The target is a DUF3240 domain-containing protein from an unclassified Helicobacter.

Target sequence, possibly a single domain: MNVMQIYFRDNFKDMVVDCLLESEFDNFYYFDCKQYNTKNLTSAKERVTGRIDYGKIELLVESREKEQLERLANKLYAMFGKEDLRIYLGDLKAK

Starting minibinder: QEEAERRVPSELVRAFELSKRNPPEAERRVEAVIRRVEGSGVFSPETKERLLSLARFVLRRVRERKREQERRQ

In silico complex, binder last:
Amino acid sequence: MNVMQIYFRDNFKDMVVDCLLESEFDNFYYFDCKQYNTKNLTSAKERVTGRIDYGKIELLVESREKEQLERLANKLYAMFGKEDLRIYLGDLKAK
Amino acid sequence: QEEAERRVPSELVRAFELSKRNPPEAERRVEAVIRRVEGSGVFSPETKERLLSLARFVLRRVRERKREQERRQ
Repeated sequence: MNVMQIYFRDNFKDMVVDCLLESEFDNFYYFDCKQYNTKNLTSAKERVTGRIDYGKIELLVESREKEQLERLANKLYAMFGKEDLRIYLGDLKAK
Repeated sequence: QEEAERRVPSELVRAFELSKRNPPEAERRVEAVIRRVEGSGVFSPETKERLLSLARFVLRRVRERKREQERRQ
């Protein structure tokens, strides 16, 4: 079983979700989170708090779909770049 | 260059939101963004390609919402 973790600045949430649903991934978890980052603080709120509003999506798929995950990752990077969006792929053992 | 690179995605986020209630106006805004990015000399080729990829995704979705709105009338 594969897991894809997608982290992104929160303002991109609706577009990222829409892209997943269009790519036929219809079962995933969304988490609100913060990125602590001393270098990419761009607003007054971020500079005061030291935190950037982020979202995280966690997608669990069977290993036979790995090529689809790679295509999704490439599509997201092509649209958002790697500064405000980052993707990690891993393997999990289902119990 | 960095400020312009942040401004374009922010405009597209706002247009994407606007398309939920006003698809024709959202379409006009995204088309204007595309023309500005295509005509700009301040972006590297890689940055321009990325911004246009995002803008074209948004435009396609906005046009789909526009067609859906028209069908309900």

All structures and binding outcomes here are computed predictions, not assay measurements.

The first step puts arginine in place of Glu2 and serine in place of Pro9 in the binder's first helix, and tyrosine in place of Phe57 in its third. Predicted binding is about unchanged. Arg2 gains a salt bridge to the target's Asp84 but approaches its like-charged Arg9. Ser9 keeps proline's contact with target Phe12, and Tyr57 adds hydrogen bonds to target Asp18 and the Cys19 backbone. Despite the new bonds, the starting design remains the incumbent.

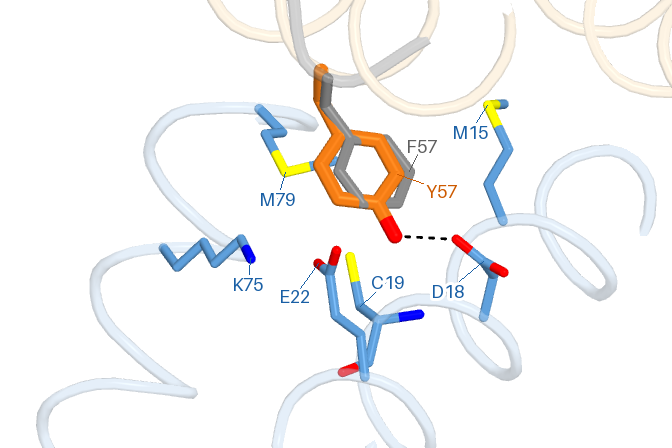
Tyrosine in place of Phe57 near target Asp18, Cys19 and Met79, with the old side chain gray, the new one orange and target residues blue. Dashes in these pictures mark polar contacts in a single prediction; some don't hold up in repeat predictions, and the text doesn't count them.

Tyrosine in place of Phe16, arginine in place of Glu17, and lysines in place of Arg50 and Arg60 are predicted to diminish binding sharply. Lys50 only grazes the target's Met79 and Phe80, and Lys60 loses the salt bridge to its Glu22. Lysine keeps arginine's charge but may lack the reach needed here.

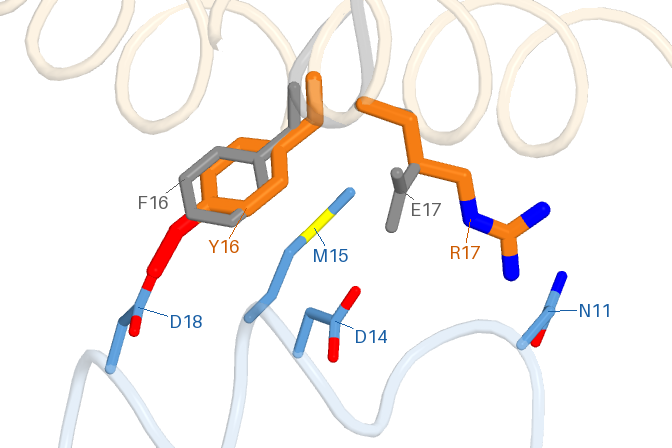
Tyrosine in place of Phe16 and arginine in place of Glu17, with target Asn11, Asp14, Met15 and Asp18.

With valine in place of Pro9 and leucines in place of Ser53 and Phe57, predicted binding falls steeply. No reliable pose emerges, leaving the cause open, though leucine offers less surface than the ring that lay against the target's Cys19 and Met79.

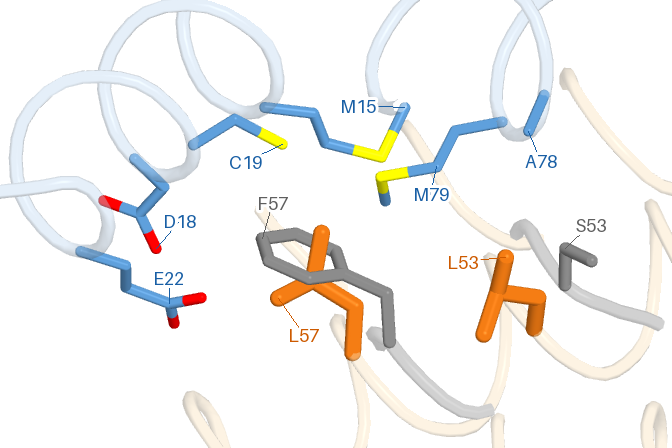
Leucines in place of Ser53 and Phe57, with target Cys19, Ala78 and Met79.

The next step tries lysine in place of Arg6, leucines in place of Glu17 and Phe57, and isoleucine in place of Arg61. It is predicted to diminish binding greatly. The binder shifts, moving Leu57 to the target's Phe12 and Ile61 to its Met79 and Phe80. Salt bridges to target Asp14 and Asp18 vanish, suggesting that they help position the helices.

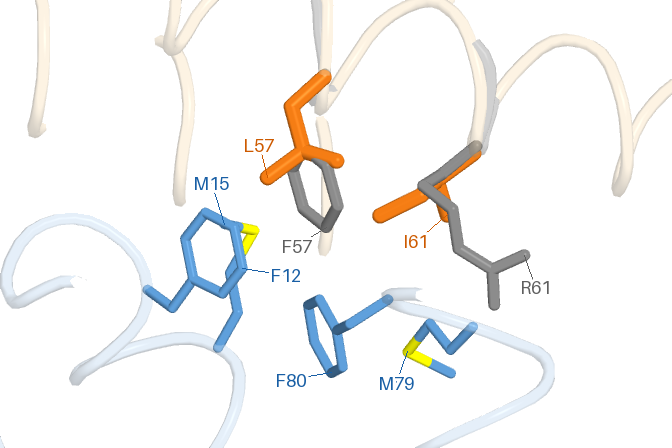
Leucine in place of Phe57 and isoleucine in place of Arg61 near target Phe12, Met79 and Phe80, with the old binder laid onto the new pose.

Arginine in place of Glu17, tyrosines in place of Lys20 and Phe57, and tryptophan in place of Arg60 are predicted to diminish binding. Arg17 takes over Lys20's pairing with target Asp14, while Tyr20 finds no steady partner. Trp60 rests against target Glu22, whose salt bridge passes to binder Arg61. With these charges still paired, the contacts do not readily explain the loss.

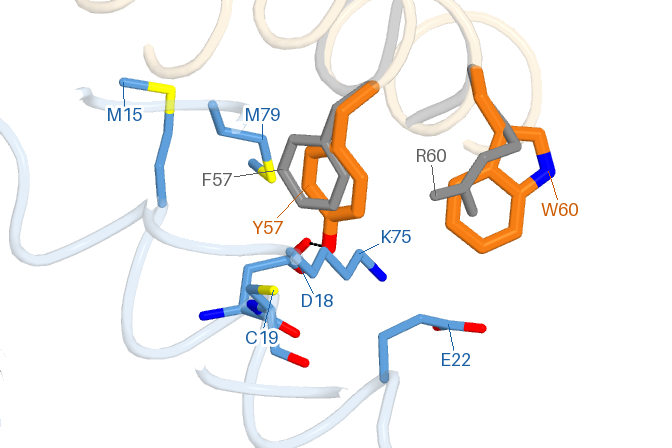
Tyrosine in place of Phe57 and tryptophan in place of Arg60, with target Asp18, Cys19, Glu22 and Lys75.

Combining isoleucine in place of Val13, valine in place of Arg50, tyrosine in place of Ser53 and lysine in place of Phe57 brings a large predicted loss of binding. The model cannot place this variant confidently. All the original residues touched the target's Met15 or Met79, a greasy surface that probably suits a charged lysine tip poorly.

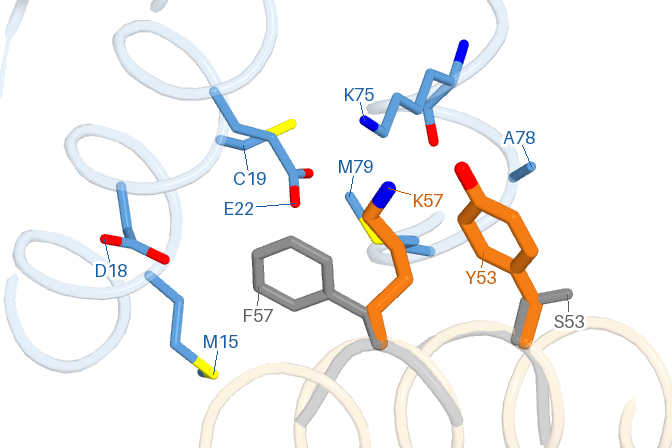
Tyrosine in place of Ser53 and lysine in place of Phe57 near target Cys19 and Met79, laid onto the incumbent's pose.

Glutamine in place of Glu17, isoleucine in place of Arg50 and methionine in place of Leu54 are predicted to diminish binding. Gln17 removes a like charge beside target Asp14, and Met54 adds target Phe12 to leucine's contacts. The shorter Ile50, however, keeps target Phe80 while losing Met79, which may outweigh those gains.

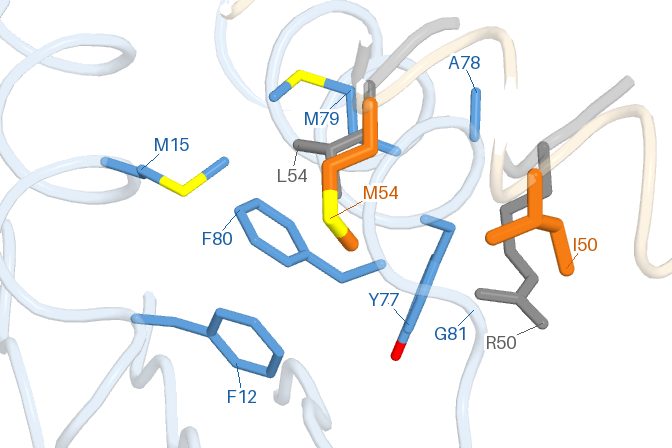
Isoleucine in place of Arg50 and methionine in place of Leu54, with target Phe12, Met15, Met79 and Phe80.

Next come isoleucine in place of Arg6, aspartate in place of Arg14, leucine in place of Arg50 and proline in place of Leu54. The set is predicted to diminish binding severely, and yields no dependable pose. Proline is a natural suspect, since it breaks helical hydrogen bonding where Leu54 met the target's Met15, Met79 and Phe80.

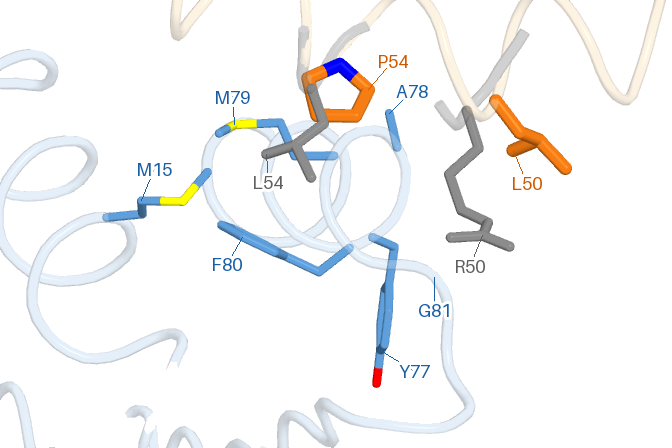
Leucine in place of Arg50 and proline in place of Leu54, with target Met15, Met79 and Phe80.

Serine in place of Arg6, asparagine in place of Phe16, glutamine in place of Arg50 and isoleucine in place of Arg60 also cut predicted binding heavily. With the pose uncertain, no single edit can be blamed, but small, polar asparagine seems a poor substitute for a ring spanning the target's Asp14, Met15 and Asp18.

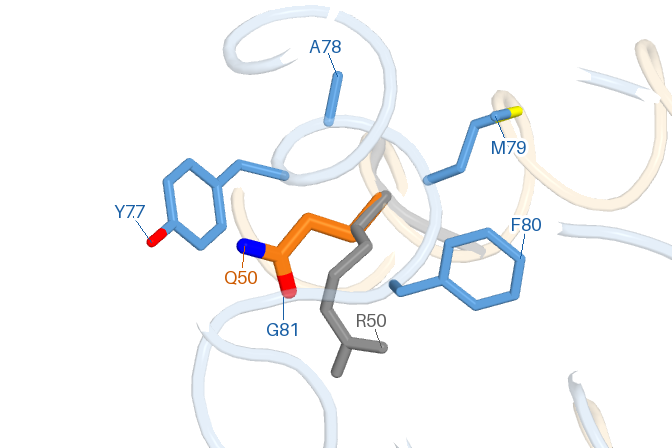
Glutamine in place of Arg50 near target Met79, Phe80 and Gly81, laid onto the incumbent's pose.

Glutamine in place of Arg50, methionine in place of Leu54 and tyrosine in place of Phe57 are together predicted to boost binding. Gln50 retains contact with target Met79 and Phe80, adds Gly81 and hydrogen-bonds to the Phe80 backbone. Flexible Met54 extends to target Phe12. Tyr57 preserves the ring's packing while hydrogen-bonding to target Asp18, Glu22 and the Cys19 backbone. Each edit has appeared in an unchanged or weaker design, so credit belongs to the combination, which becomes the incumbent.

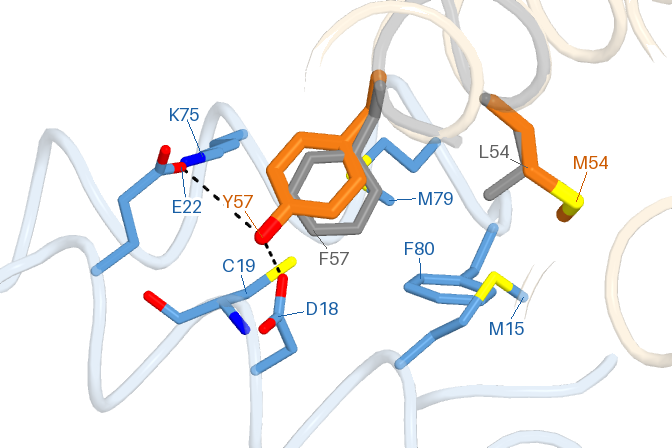
Methionine in place of Leu54 and tyrosine in place of Phe57, with target Met15, Asp18, Glu22, Met79 and Phe80.

From this incumbent, phenylalanine in place of Gln50, tryptophan in place of Met54, lysine in place of Tyr57 and asparagine in place of Arg60 are predicted to diminish binding drastically. No convincing pose forms. The bulky rings may crowd the target's Met79 and Phe80, while lysine gives up Tyr57's broad packing.

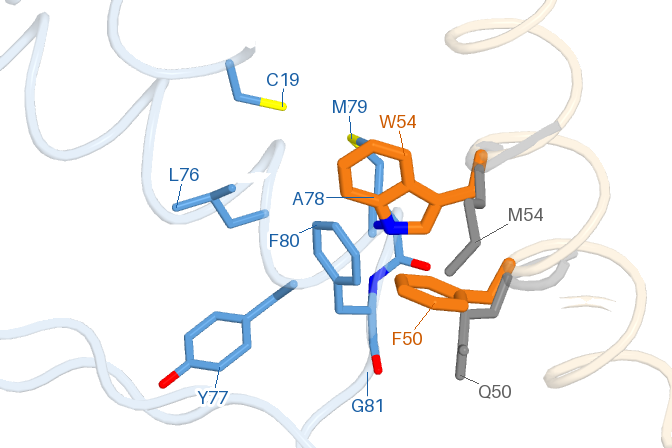
Phenylalanine in place of Gln50 and tryptophan in place of Met54 near target Met79 and Phe80, laid onto the incumbent's pose.

A step with isoleucine in place of Pro9, tyrosine in place of Gln50 and valine in place of Met54 gives a steep predicted drop in binding. Placement is again unreliable. Valine is short and less suited to helices, so it probably cannot bridge the target's Phe12 and Met79 as methionine does.

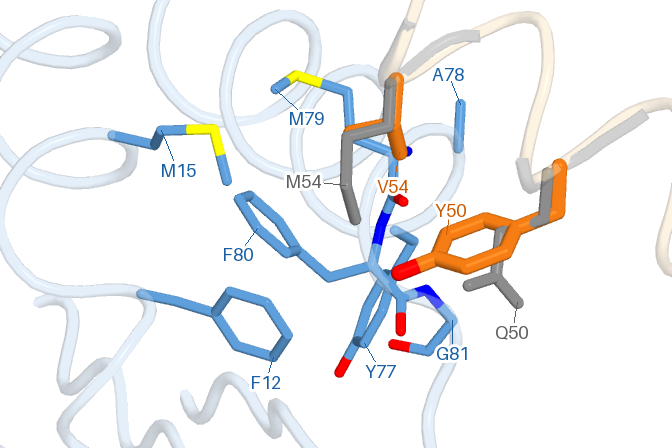
Tyrosine in place of Gln50 and valine in place of Met54 near target Phe12, Met79 and Phe80, laid onto the incumbent's pose.

Arginine in place of Glu2, glutamine in place of Glu17 and asparagine in place of Ser53 leave predicted binding much the same. Arg2 pairs with target Glu83, Gln17 hydrogen-bonds to target Asp14, and Asn53 bonds to the target's Ala78 backbone. Such bonds may merely replace those made with water. The incumbent stays.

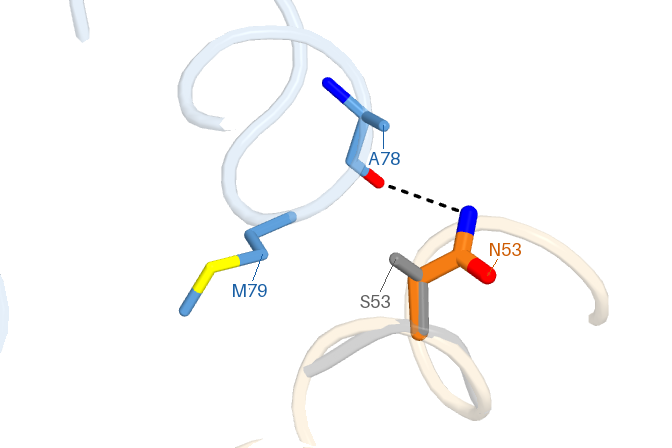
Asparagine in place of Ser53, with target Ala78 and Met79.

Arginine in place of Glu2, valine in place of Arg6, serine in place of Pro9 and valine in place of Thr47 are predicted to boost binding. Where glutamate had no steady partner, Arg2 engages the target's loops, pairing with Asp84, hydrogen-bonding to Asn40 and lying against Thr42. Val6 and Ser9 maintain contact with target Thr42 and Phe12, respectively, and Val47 makes no lasting contact. Arg2 and Ser9 brought no net gain in the first step, so removing the neighbouring positive charge of Arg6 may matter, though no variant isolates it. All four edits carry forward.

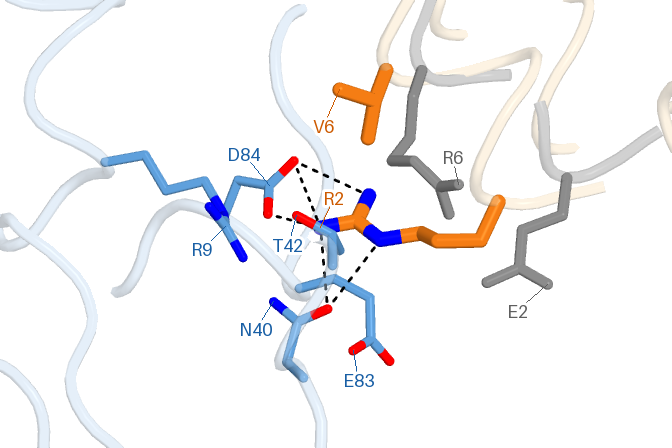
Arginine in place of Glu2 and valine in place of Arg6, with target Arg9, Asn40, Thr42 and Asp84.

Phenylalanine in place of Arg2, aspartate in place of Glu5, glutamine in place of Lys20 and histidine in place of Arg65 are predicted to diminish binding sharply. The pose is unresolved, but losing the charges that paired with the target's Asp84 and Asp14 could contribute.

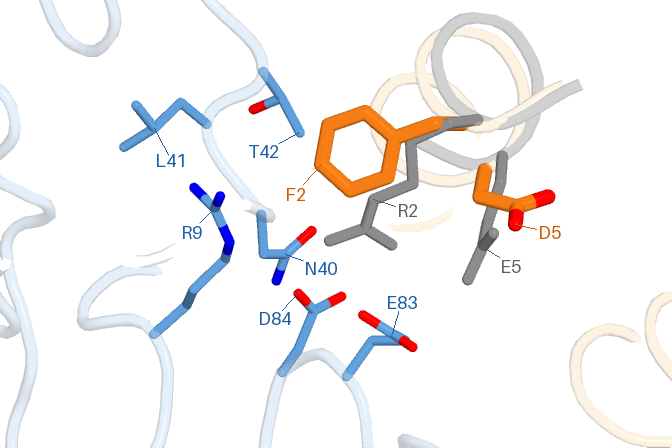
Phenylalanine in place of Arg2 and aspartate in place of Glu5 near target Asn40, Thr42 and Asp84, laid onto the incumbent's pose.

With asparagines in place of Gln1 and Ser53, glutamine in place of Ser9 and proline in place of Met54, predicted binding plunges. Gln9 still touches target Phe12, but Pro54 keeps only Met79 of methionine's target partners, and binder Val13 and Gln50 also lose packing. Proline probably both empties the hydrophobic centre and strains the helix.

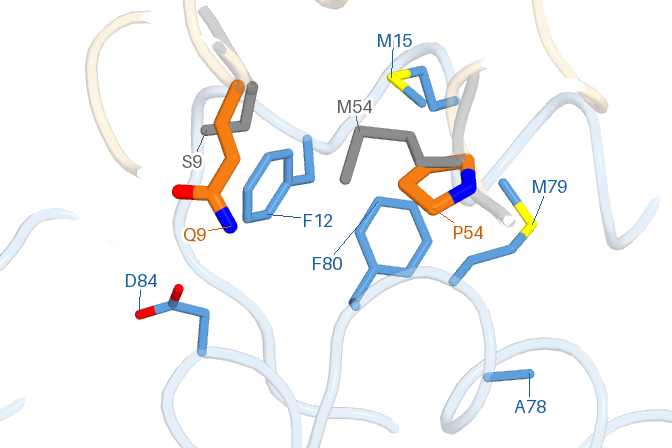
Glutamine in place of Ser9 and proline in place of Met54, with target Phe12, Met15, Met79 and Phe80.

Asparagine in place of Ser53, phenylalanine in place of Arg60 and tryptophan in place of Arg65 have little predicted effect on binding. Asn53 bonds to the target's Ala78 backbone, while both rings only brush the target. Binder Arg61 takes over the salt bridge to target Glu22, and binder Lys20 loses its bridge to Asp14, so neither original pairing seems indispensable. The incumbent holds.

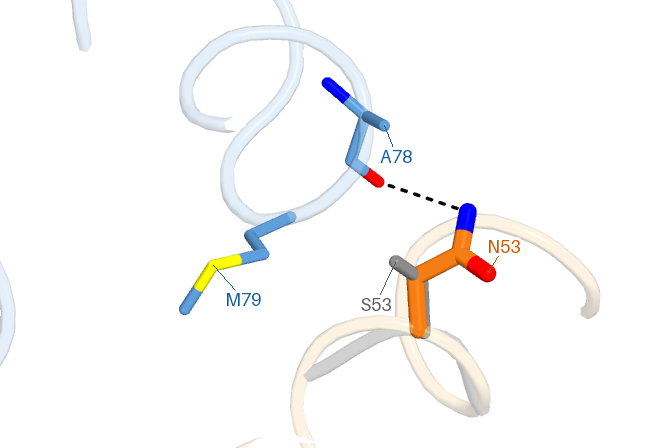
Asparagine in place of Ser53, beside target Ala78 and Met79.

Glutamine in place of Glu17, alanine in place of Pro24 and asparagine in place of Ser53 leave predicted binding essentially level. Ala24, in the second helix, has no steady target contact. Gln17 and Asn53 again hydrogen-bond to target Asp14 and Ala78 without evident benefit, and the edits are dropped.

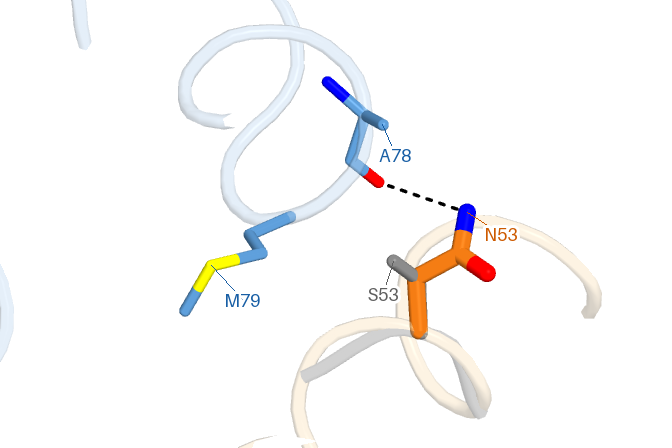
Asparagine in place of Ser53, shown with target Ala78 and Met79.

The best design overall carries Arg2, Val6, Ser9, Val47, Gln50, Met54 and Tyr57, and is predicted, with a confidently modelled interface, to bind better than the start.

Final sequence: QREAEVRVSSELVRAFELSKRNPPEAERRVEAVIRRVEGSGVFSPEVKEQLLSMARYVLRRVRERKREQERRQ

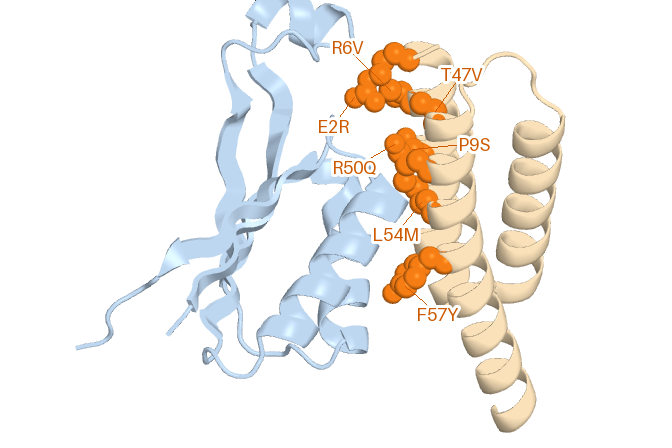
The final complex, with the target pale blue, the binder pale orange and side chains that differ from the start as orange spheres.

Against this target, the predictions favor close packing over its Phe12, Met15, Met79 and Phe80, bordered by polar partners. On the binder's third helix, that means flexible, hydrophobic methionine at 54, glutamine reaching the target backbone from 50, and tyrosine at 57 to combine packing with hydrogen bonding. On the first helix, it means keeping Val13 and Phe16 against target Met15, and setting arginine at 2, with compact residues at 6 and 9, to meet target Asp84 and Asn40. Positive side chains at binder positions 20, 60 and 61 complement the target's Asp14, Glu22 and Asp18, with some room to swap partners.

The predictions disfavor proline at binder position 54, hydrophobic substitutes at 50 and loss of the ring at 57, although all were tried alongside other edits. Extra hydrogen bonds from binder positions 17 and 53 bring no clear predicted gain.